The surface covered by the binder combined a short helix with a neighboring patch of strands and loops, where nonpolar side chains lay among acidic ones. It belonged to the UPF0311 protein RS84_02041, and the binder was a 121-residue nanobody (VHH). All structures were computational models of the two proteins together, and all binding outcomes were predicted from them, not measured.

Target sequence: MIEPSLEYVFEIRAEIAPDLHIGRGPEEKLSFTPVTGGTVHGPRLSGTVLSGGGDWAVERFGTAQLEARYLIKAADGAVIDILNRGYFRATPEVWSRMEAGEDVPEDDPGLYFRTAPVFQTDAPQHRWLAESQFVGLARDEDGAVCIRVFLLT

Starting nanobody: QVQLQESGGGLVQPGGSLRLSCAASGFTFSEHNMYWVRQAPEKGLEWVSTIDAEGGETYYADSVKGRFTVSRDNAKNTLYLQMNSLKPEDAAQYYCAKPTEFSFYSRNVYRGQGTQVTVSS

Predicted structure:
Amino acid sequence: MIEPSLEYVFEIRAEIAPDLHIGRGPEEKLSFTPVTGGTVHGPRLSGTVLSGGGDWAVERFGTAQLEARYLIKAADGAVIDILNRGYFRATPEVWSRMEAGEDVPEDDPGLYFRTAPVFQTDAPQHRWLAESQFVGLARDEDGAVCIRVFLLT
Amino acid sequence: QVQLQESGGGLVQPGGSLRLSCAASGFTFSEHNMYWVRQAPEKGLEWVSTIDAEGGETYYADSVKGRFTVSRDNAKNTLYLQMNSLKPEDAAQYYCAKPTEFSFYSRNVYRGQGTQVTVSS
């Protein structure tokens, strides 16, 4: 049987503005975080993140379910759509550290921030994005959400 | 506008005690979790303690567990930190903190000017 294997392909740095709290009660919190720009850099893709998309977050049971949608413009000018769903959660102590403004390392065992991006493009040189499964390792970084994207080979 | 004012810092010998206070205004204090943080020279911000809005749940950094006690008085809009058995490594500027309500990622907090705790030999 085959074993799962991952190849690092690029990092997205999605610059964000403060989120808009939509909120529906104490058991469910809905927010939207605008994407304002950013960069893409890596061995298999370079480019920019276009403004105009965002990330809808629904927090239930201590876990935020994330659904980000935005566009990437590759260095060659092709436009790539991304739908990036994921999960963010932290233990009460890690959450306290983050809410109090402490920098928490991305590898803290009490922190989970992982995604599964899906891409669409008709550009032939980027078609591999629309034909493969990916995982993302996400972190917060100084006004941005950074996602290291890995191809499941 | 959110205002937080810390007080009660000072100079103390190792093993001594201090009680910090934080006067809060500009928001409904009783509806928010509150935090103590500290910053030593050339170091980043370090979380010290959390107390939930009702005062029923408290959390502490491992470095202060058993020595520090956080409490609150919602009628007086005041947060407290009782610090016992102080050590030289506790020397820092202490702040009370409230996160902004608009960021899921919690990188921004309101805090006051802080109060200095010095532990001298």

Residues were numbered sequentially along each chain, not by an antibody convention. In the starting model, binder Y35 in CDR1, framework W47, T50 and Y59 in CDR2, and P99 and V109 in CDR3 met the helix. CDR3 also reached the strands through F104, Y105 and R107. Each candidate carried one or more replacements in the template, meaning the best design so far, which was initially the starting nanobody.

R107N replaced a CDR3 arginine that formed a salt bridge with target D103, lay against target D140 and hydrogen-bonded to its backbone. In the prediction, R107N seemed to hurt binding. The asparagine rested on target G101 instead, and nearby CDR3 contacts shifted. A short, neutral amide probably could not match arginine's reach and charge beside these acidic residues.

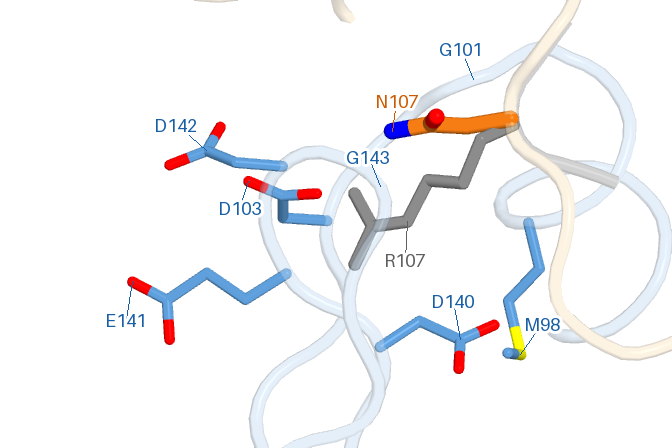
Binder replacement R107N, with the old side chain in gray, the new one in orange, and target residues including G101, D103 and D140 in blue. Each close-up shows one of several predicted models, with close polar atoms joined by dashes; the discussion ignores those that don't recur across predictions.

S103D/F104L/R107L altered that arginine along with binder S103, which grazed target D19, and binder F104, which made a backbone hydrogen bond to D19 and contacted target A64, L66 and F88. As modeled, the combination likely disfavored complex formation. The new aspartate lay near the like charge of D19, binder L104 kept only F88 and the hydrogen bond, and binder L107 had no stable partner. Repulsion and the lost salt bridge were both plausible causes.

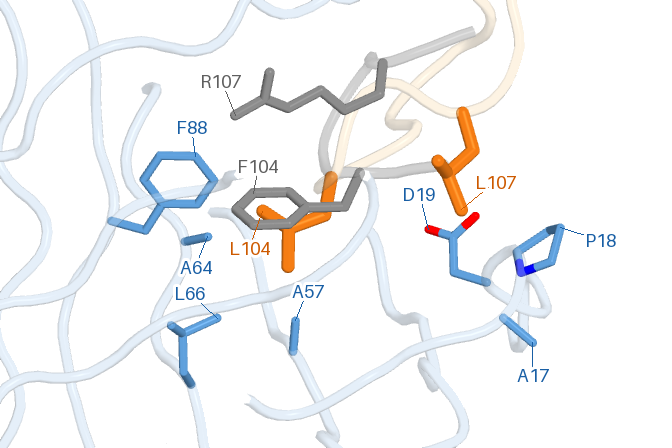
F104L and R107L, with target D19, A64, L66 and F88.

T50Q changed the CDR2 threonine that hydrogen-bonded to S96 on the target helix. Against the target, this variant was predicted to perform far worse than the template. The complex could not be modeled reliably, so its contacts offered no explanation. The longer glutamine may not have fitted where a small hydroxyl side chain had met the helix.

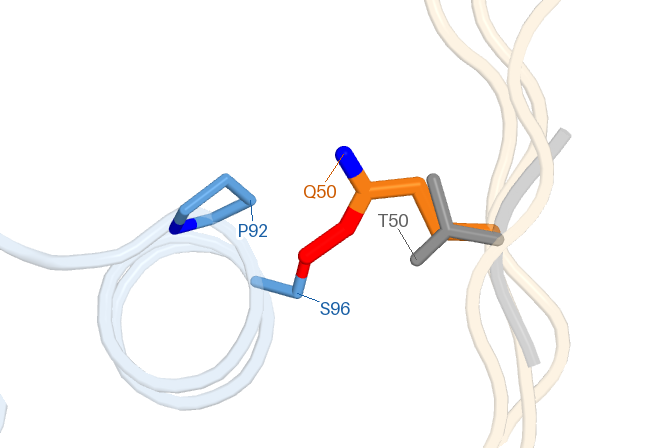
T50Q, with target P92 and S96.

Y59A removed the CDR2 ring that rested on target P92. The replacement seemed neutral for predicted binding. Alanine made no persistent contact, and binder R107 no longer lay against target D140, suggesting that neither packing interaction contributed much.

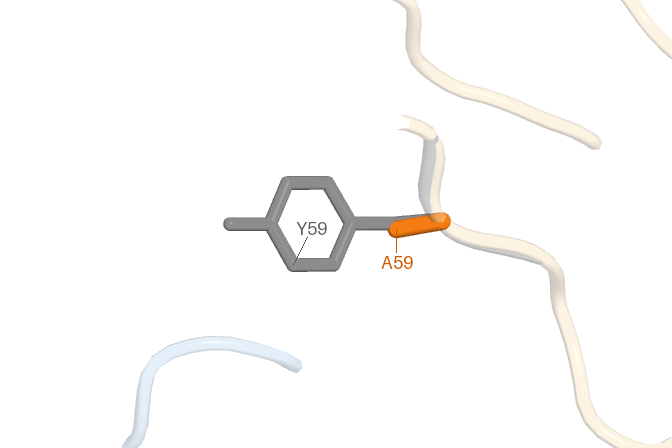
Y59A, with the old binder overlaid on the new pose and no target residue near enough to draw.

S106R replaced a CDR3 serine that only brushed target M98. By computation, it likely left complex formation unaffected. The arginine formed a salt bridge with target D103 and a backbone hydrogen bond to target D140, while binder R107 lost its packing against D140. The neighboring arginines may have shared one acidic site without net gain. Like other candidates that only matched the template, it was not carried forward.

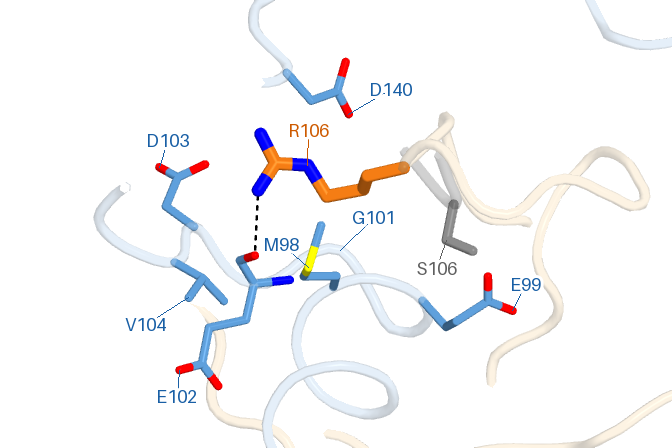
S106R, with target M98, D103 and D140.

Y35K/F102Y/S103N changed binder Y35, which lay across target S96, E99 and A100 and hydrogen-bonded to E99, together with two CDR3 residues at the fringe of target D19. The variant's predicted performance was worse than the template's. The lysine hydrogen-bonded to S96 and paired with the charge of E99, and binder Y102 reached target H21, while N103 stayed peripheral. Neither binder K35 nor V109 covered target A100. Reduced packing on the helix may have outweighed the salt bridge, although no replacement was isolated.

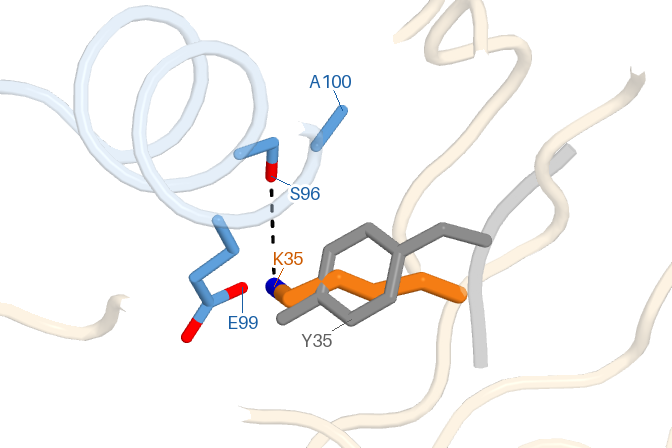
Y35K, with target S96, E99 and A100.

S106R/R107K/V109L replaced the serine near target M98, the arginine engaging target D103 and D140, and the valine on target A100. In the model, the set seemed binding-neutral. Binder R106 took over D103 and D140, K107 formed a salt bridge with target E99, and L109 touched both E99 and A100. Binder Y35 and P99 lost some helix contact. The relocated arginine plausibly compensated for the one removed.

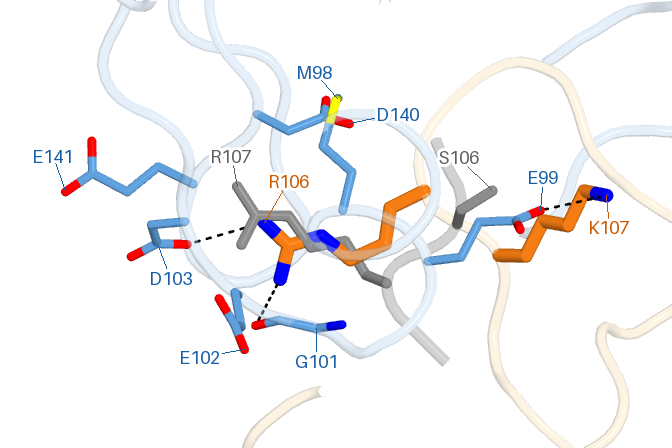
S106R and R107K, with target E99, G101, D103 and D140.

S106K put lysine in place of the binder serine that skimmed target M98. According to the prediction, it likely had no effect on complex formation. The lysine found no lasting partner, which suggested that unpaired positive charge added little here.

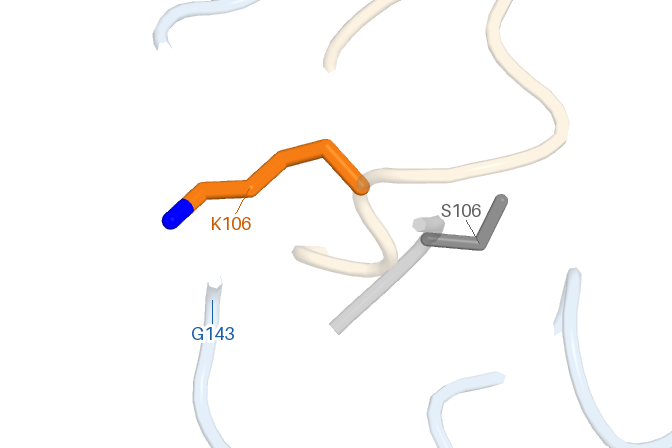
S106K, with target G143 and the old binder overlaid on the new pose.

P99M exchanged the CDR3 proline that sat against target E99. This variant was computed to perform worse than the template. No dependable binding geometry emerged, leaving the cause uncertain. Methionine may have given up proline's backbone restraint while offering nothing to the nearby carboxylate.

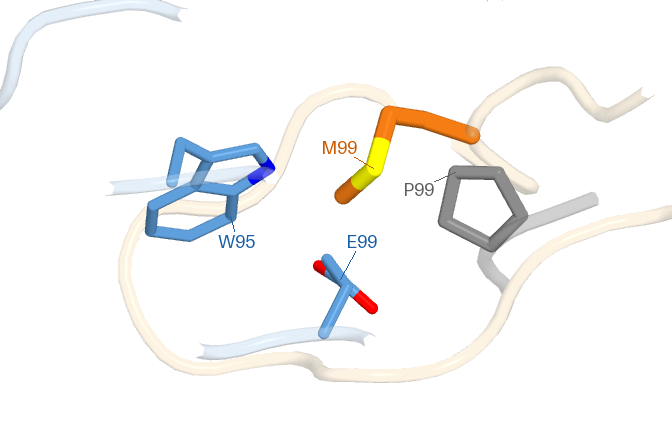
P99M, with target W95 and E99.

Y105T replaced the CDR3 tyrosine nestled among target I16, T33, F113, D140 and V145 and hydrogen-bonded to target D55. It seemed to weaken predicted binding. Threonine made only glancing contact with I16, D140 and V145, and the hydrogen bond was gone. It was probably too short to fill this largely nonpolar pocket or bring its hydroxyl to D55.

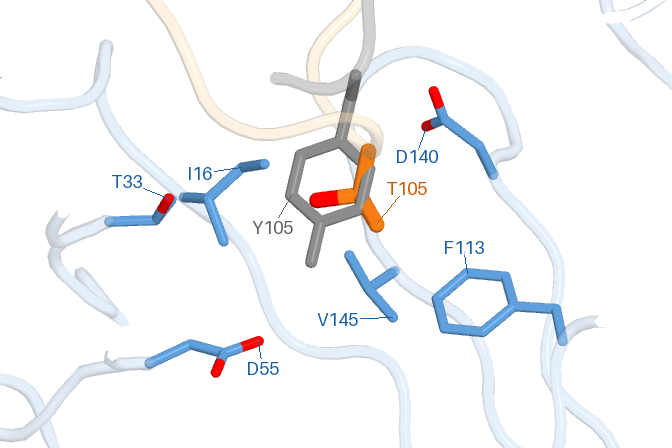
Y105T, with target I16, T33, D55, F113, D140 and V145.

Y59N substituted a small amide for the binder ring on target P92. Modeling indicated that it likely left complex formation unchanged. Asparagine, like alanine, held no consistent contact, supporting the inference that this ring was dispensable.

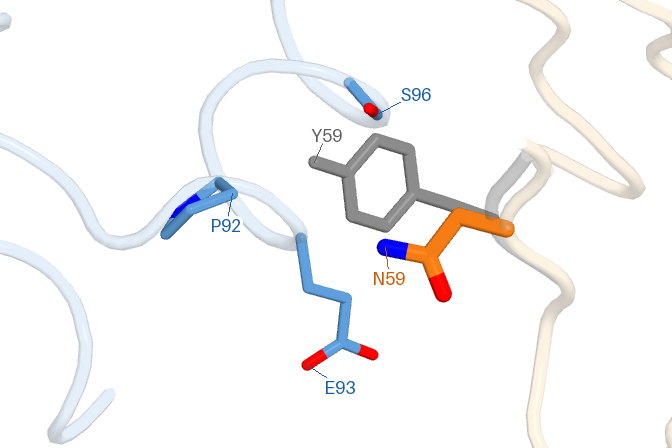
Y59N, with target P92, E93 and S96.

E101M changed a CDR3 glutamate that had no stable contact with the target. The variant performed worse than the template in the prediction. Methionine touched target H21, and binder R107 lost its packing on target D140. Neutral candidates had shown that same loss, so the contacts did not explain the decline.

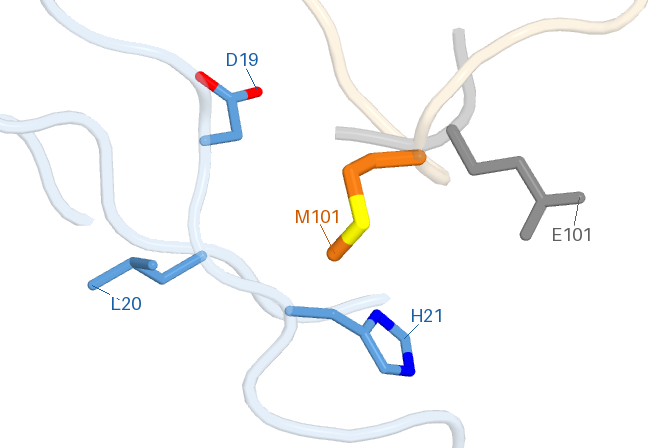
E101M, with target D19, L20 and H21.

F102Q replaced a CDR3 phenylalanine in marginal contact with target D19. It seemed to make no difference to computed binding. Glutamine stayed equally marginal, implying that the aromatic ring had done little at the interface.

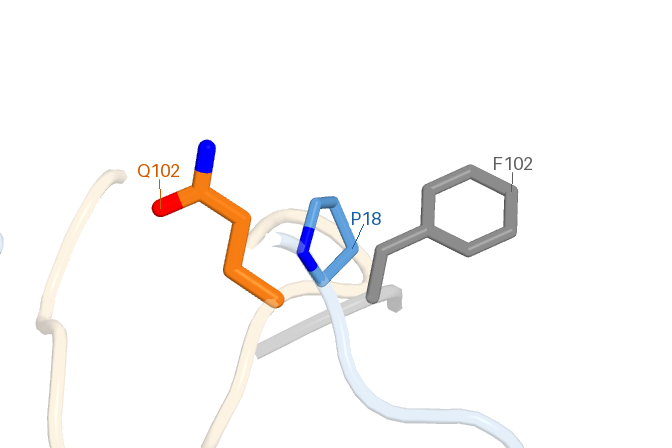
F102Q, with target P18 and the old binder overlaid on the new pose.

P99R/F104L/S106N altered the proline on target E99, the phenylalanine engaging target D19, A64, L66 and F88, and the serine near target M98. Together they likely left modeled complex formation unaffected. Binder R99 formed a salt bridge with E99, L104 kept A64 and F88 but not the bond to D19, and N106 hydrogen-bonded to the backbone of target A17. Binder Y35 and V109 lost contact with target A100, so gains and losses may have canceled.

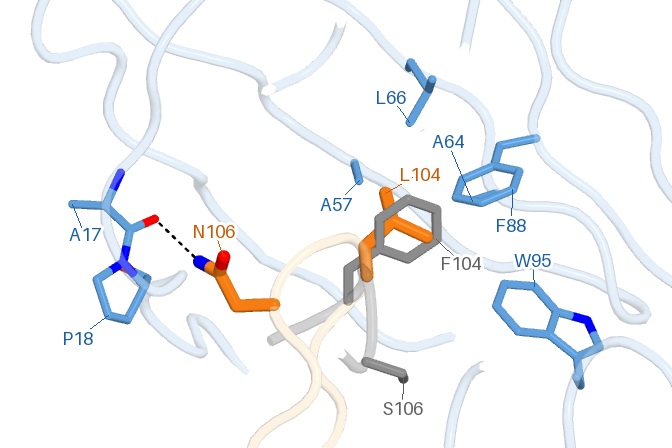
F104L and S106N, with target A17, A64, L66 and F88.

N108D introduced negative charge at a CDR3 position with no persistent target partner. Against the target, the variant was predicted to perform on par with the template. The aspartate also stayed unengaged, probably too far from the surface for its charge to matter.

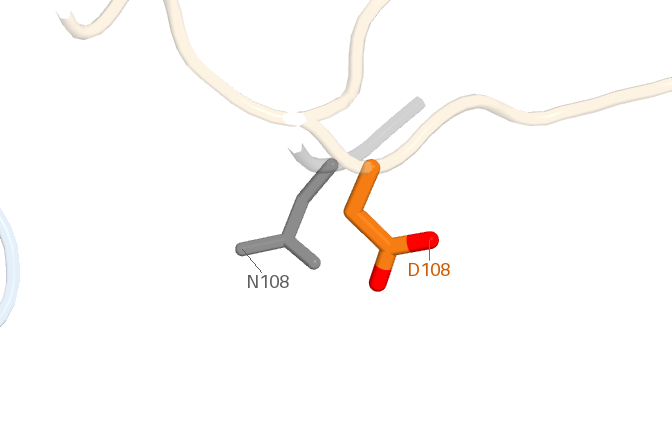
N108D, with no target residue near enough to draw.

E101D/F102E/F104L replaced the unengaged binder glutamate, the phenylalanine grazing target D19, and the phenylalanine on target A64, L66 and F88. This combination seemed to help predicted binding greatly, and it became the template. Binder D101 touched target P18, while binder E102 lay loosely near target D19 and K29. L104 kept its backbone bond to D19 and sat against A64, F88 and target W95. Binder S103 gained a hydrogen bond to the D19 backbone, and Y105 reached F88. The loop may have seated better as a whole. No single replacement could be credited, particularly as F104L had also appeared in a worse candidate and a neutral one.

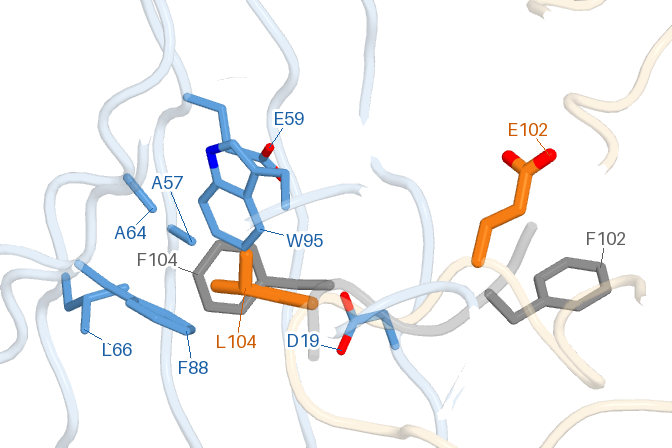
F104L and F102E, with target D19, A64, L66, F88 and W95.

P99R, made alone in the new template, replaced the proline resting on target E99. By prediction, it likely favored complex formation, and it was carried forward into the template. The arginine preserved the packing and added a salt bridge to E99, with no other contact changes. Since methionine had fared worse here, charge pairing was a likelier explanation than length. In the earlier neutral combination, the accompanying replacements or the different loop sequence may have masked this benefit.

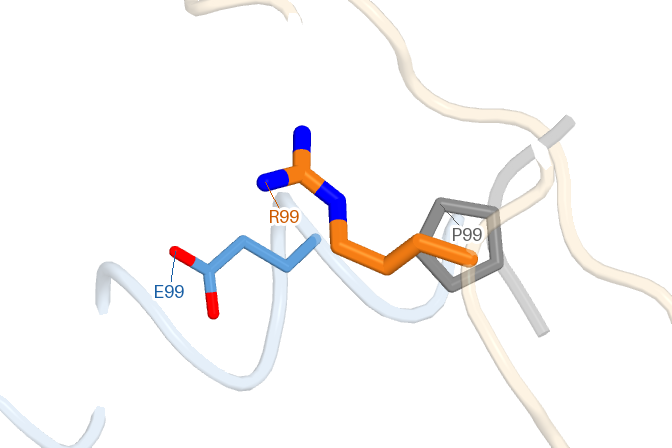
P99R, with target E99.

R99P/D101E/E102P changed the arginine paired with target E99, binder D101, which had no stable contact in this template, and binder E102, whose backbone hydrogen-bonded to target K29. The variant was predicted to perform far worse than the template. Binder P99 still touched E99 but formed no salt bridge, while E101 and P102 merely skimmed target P18 and D19, respectively. The bond to K29 disappeared, as did the hold of binder S103 on D19. Proline at 102, rigid and lacking a backbone NH, may have disturbed the loop and compounded the lost charge pair, but the effects were not separated.

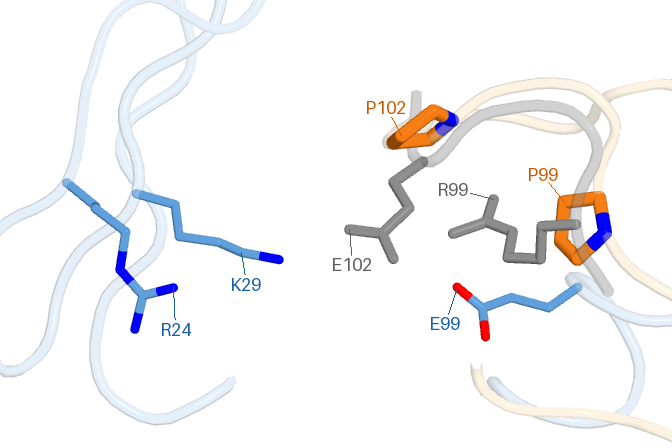
R99P and E102P, with target R24, K29 and E99.

The best design overall carried P99R/E101D/F102E/F104L, all in CDR3. It was predicted to bind far better than the starting nanobody, and its interface was modeled with confidence.

Final nanobody: QVQLQESGGGLVQPGGSLRLSCAASGFTFSEHNMYWVRQAPEKGLEWVSTIDAEGGETYYADSVKGRFTVSRDNAKNTLYLQMNSLKPEDAAQYYCAKRTDESLYSRNVYRGQGTQVTVSS

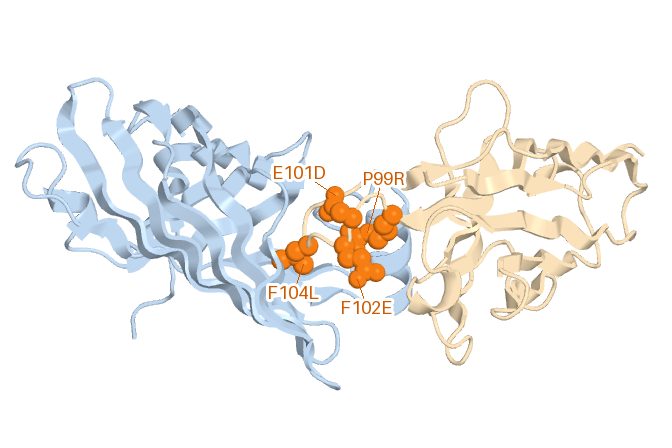
The whole final complex, with the target in pale blue, the binder in pale orange and the side chains of P99R/E101D/F102E/F104L as orange spheres.

Taken together, the predictions favored a binder that held both the helix and the adjacent strands. On the helix, they favored a small hydrogen-bonding threonine at binder position 50 facing target S96, and an arginine at 99 paired with target E99. The aromatic binder residues Y35 and W47 covered this helix with V109, although W47 was never varied and the others were changed only in combinations. On the strands, the predictions favored tyrosine at binder position 105, filling the pocket and reaching target D55. They also favored an arginine at or beside 107, near target D103 and D140; in the final model, R107 paired with D140 and rested on target M98.

Binder D101, E102 and L104 were favored as a set, with the leucine against target A64, F88 and W95 and the loop hydrogen-bonded to target D19 and K29. Binder positions 59, 106 and 108 tolerated the replacements tried without benefit. The predictions argued against glutamine at 50, methionine at 99 or 101, a short side chain at 105 and an uncompensated loss of charge at 107. On the weaker evidence of combined replacements, they also favored avoiding lysine at 35, proline at 102 and an acidic residue at 103 next to target D19.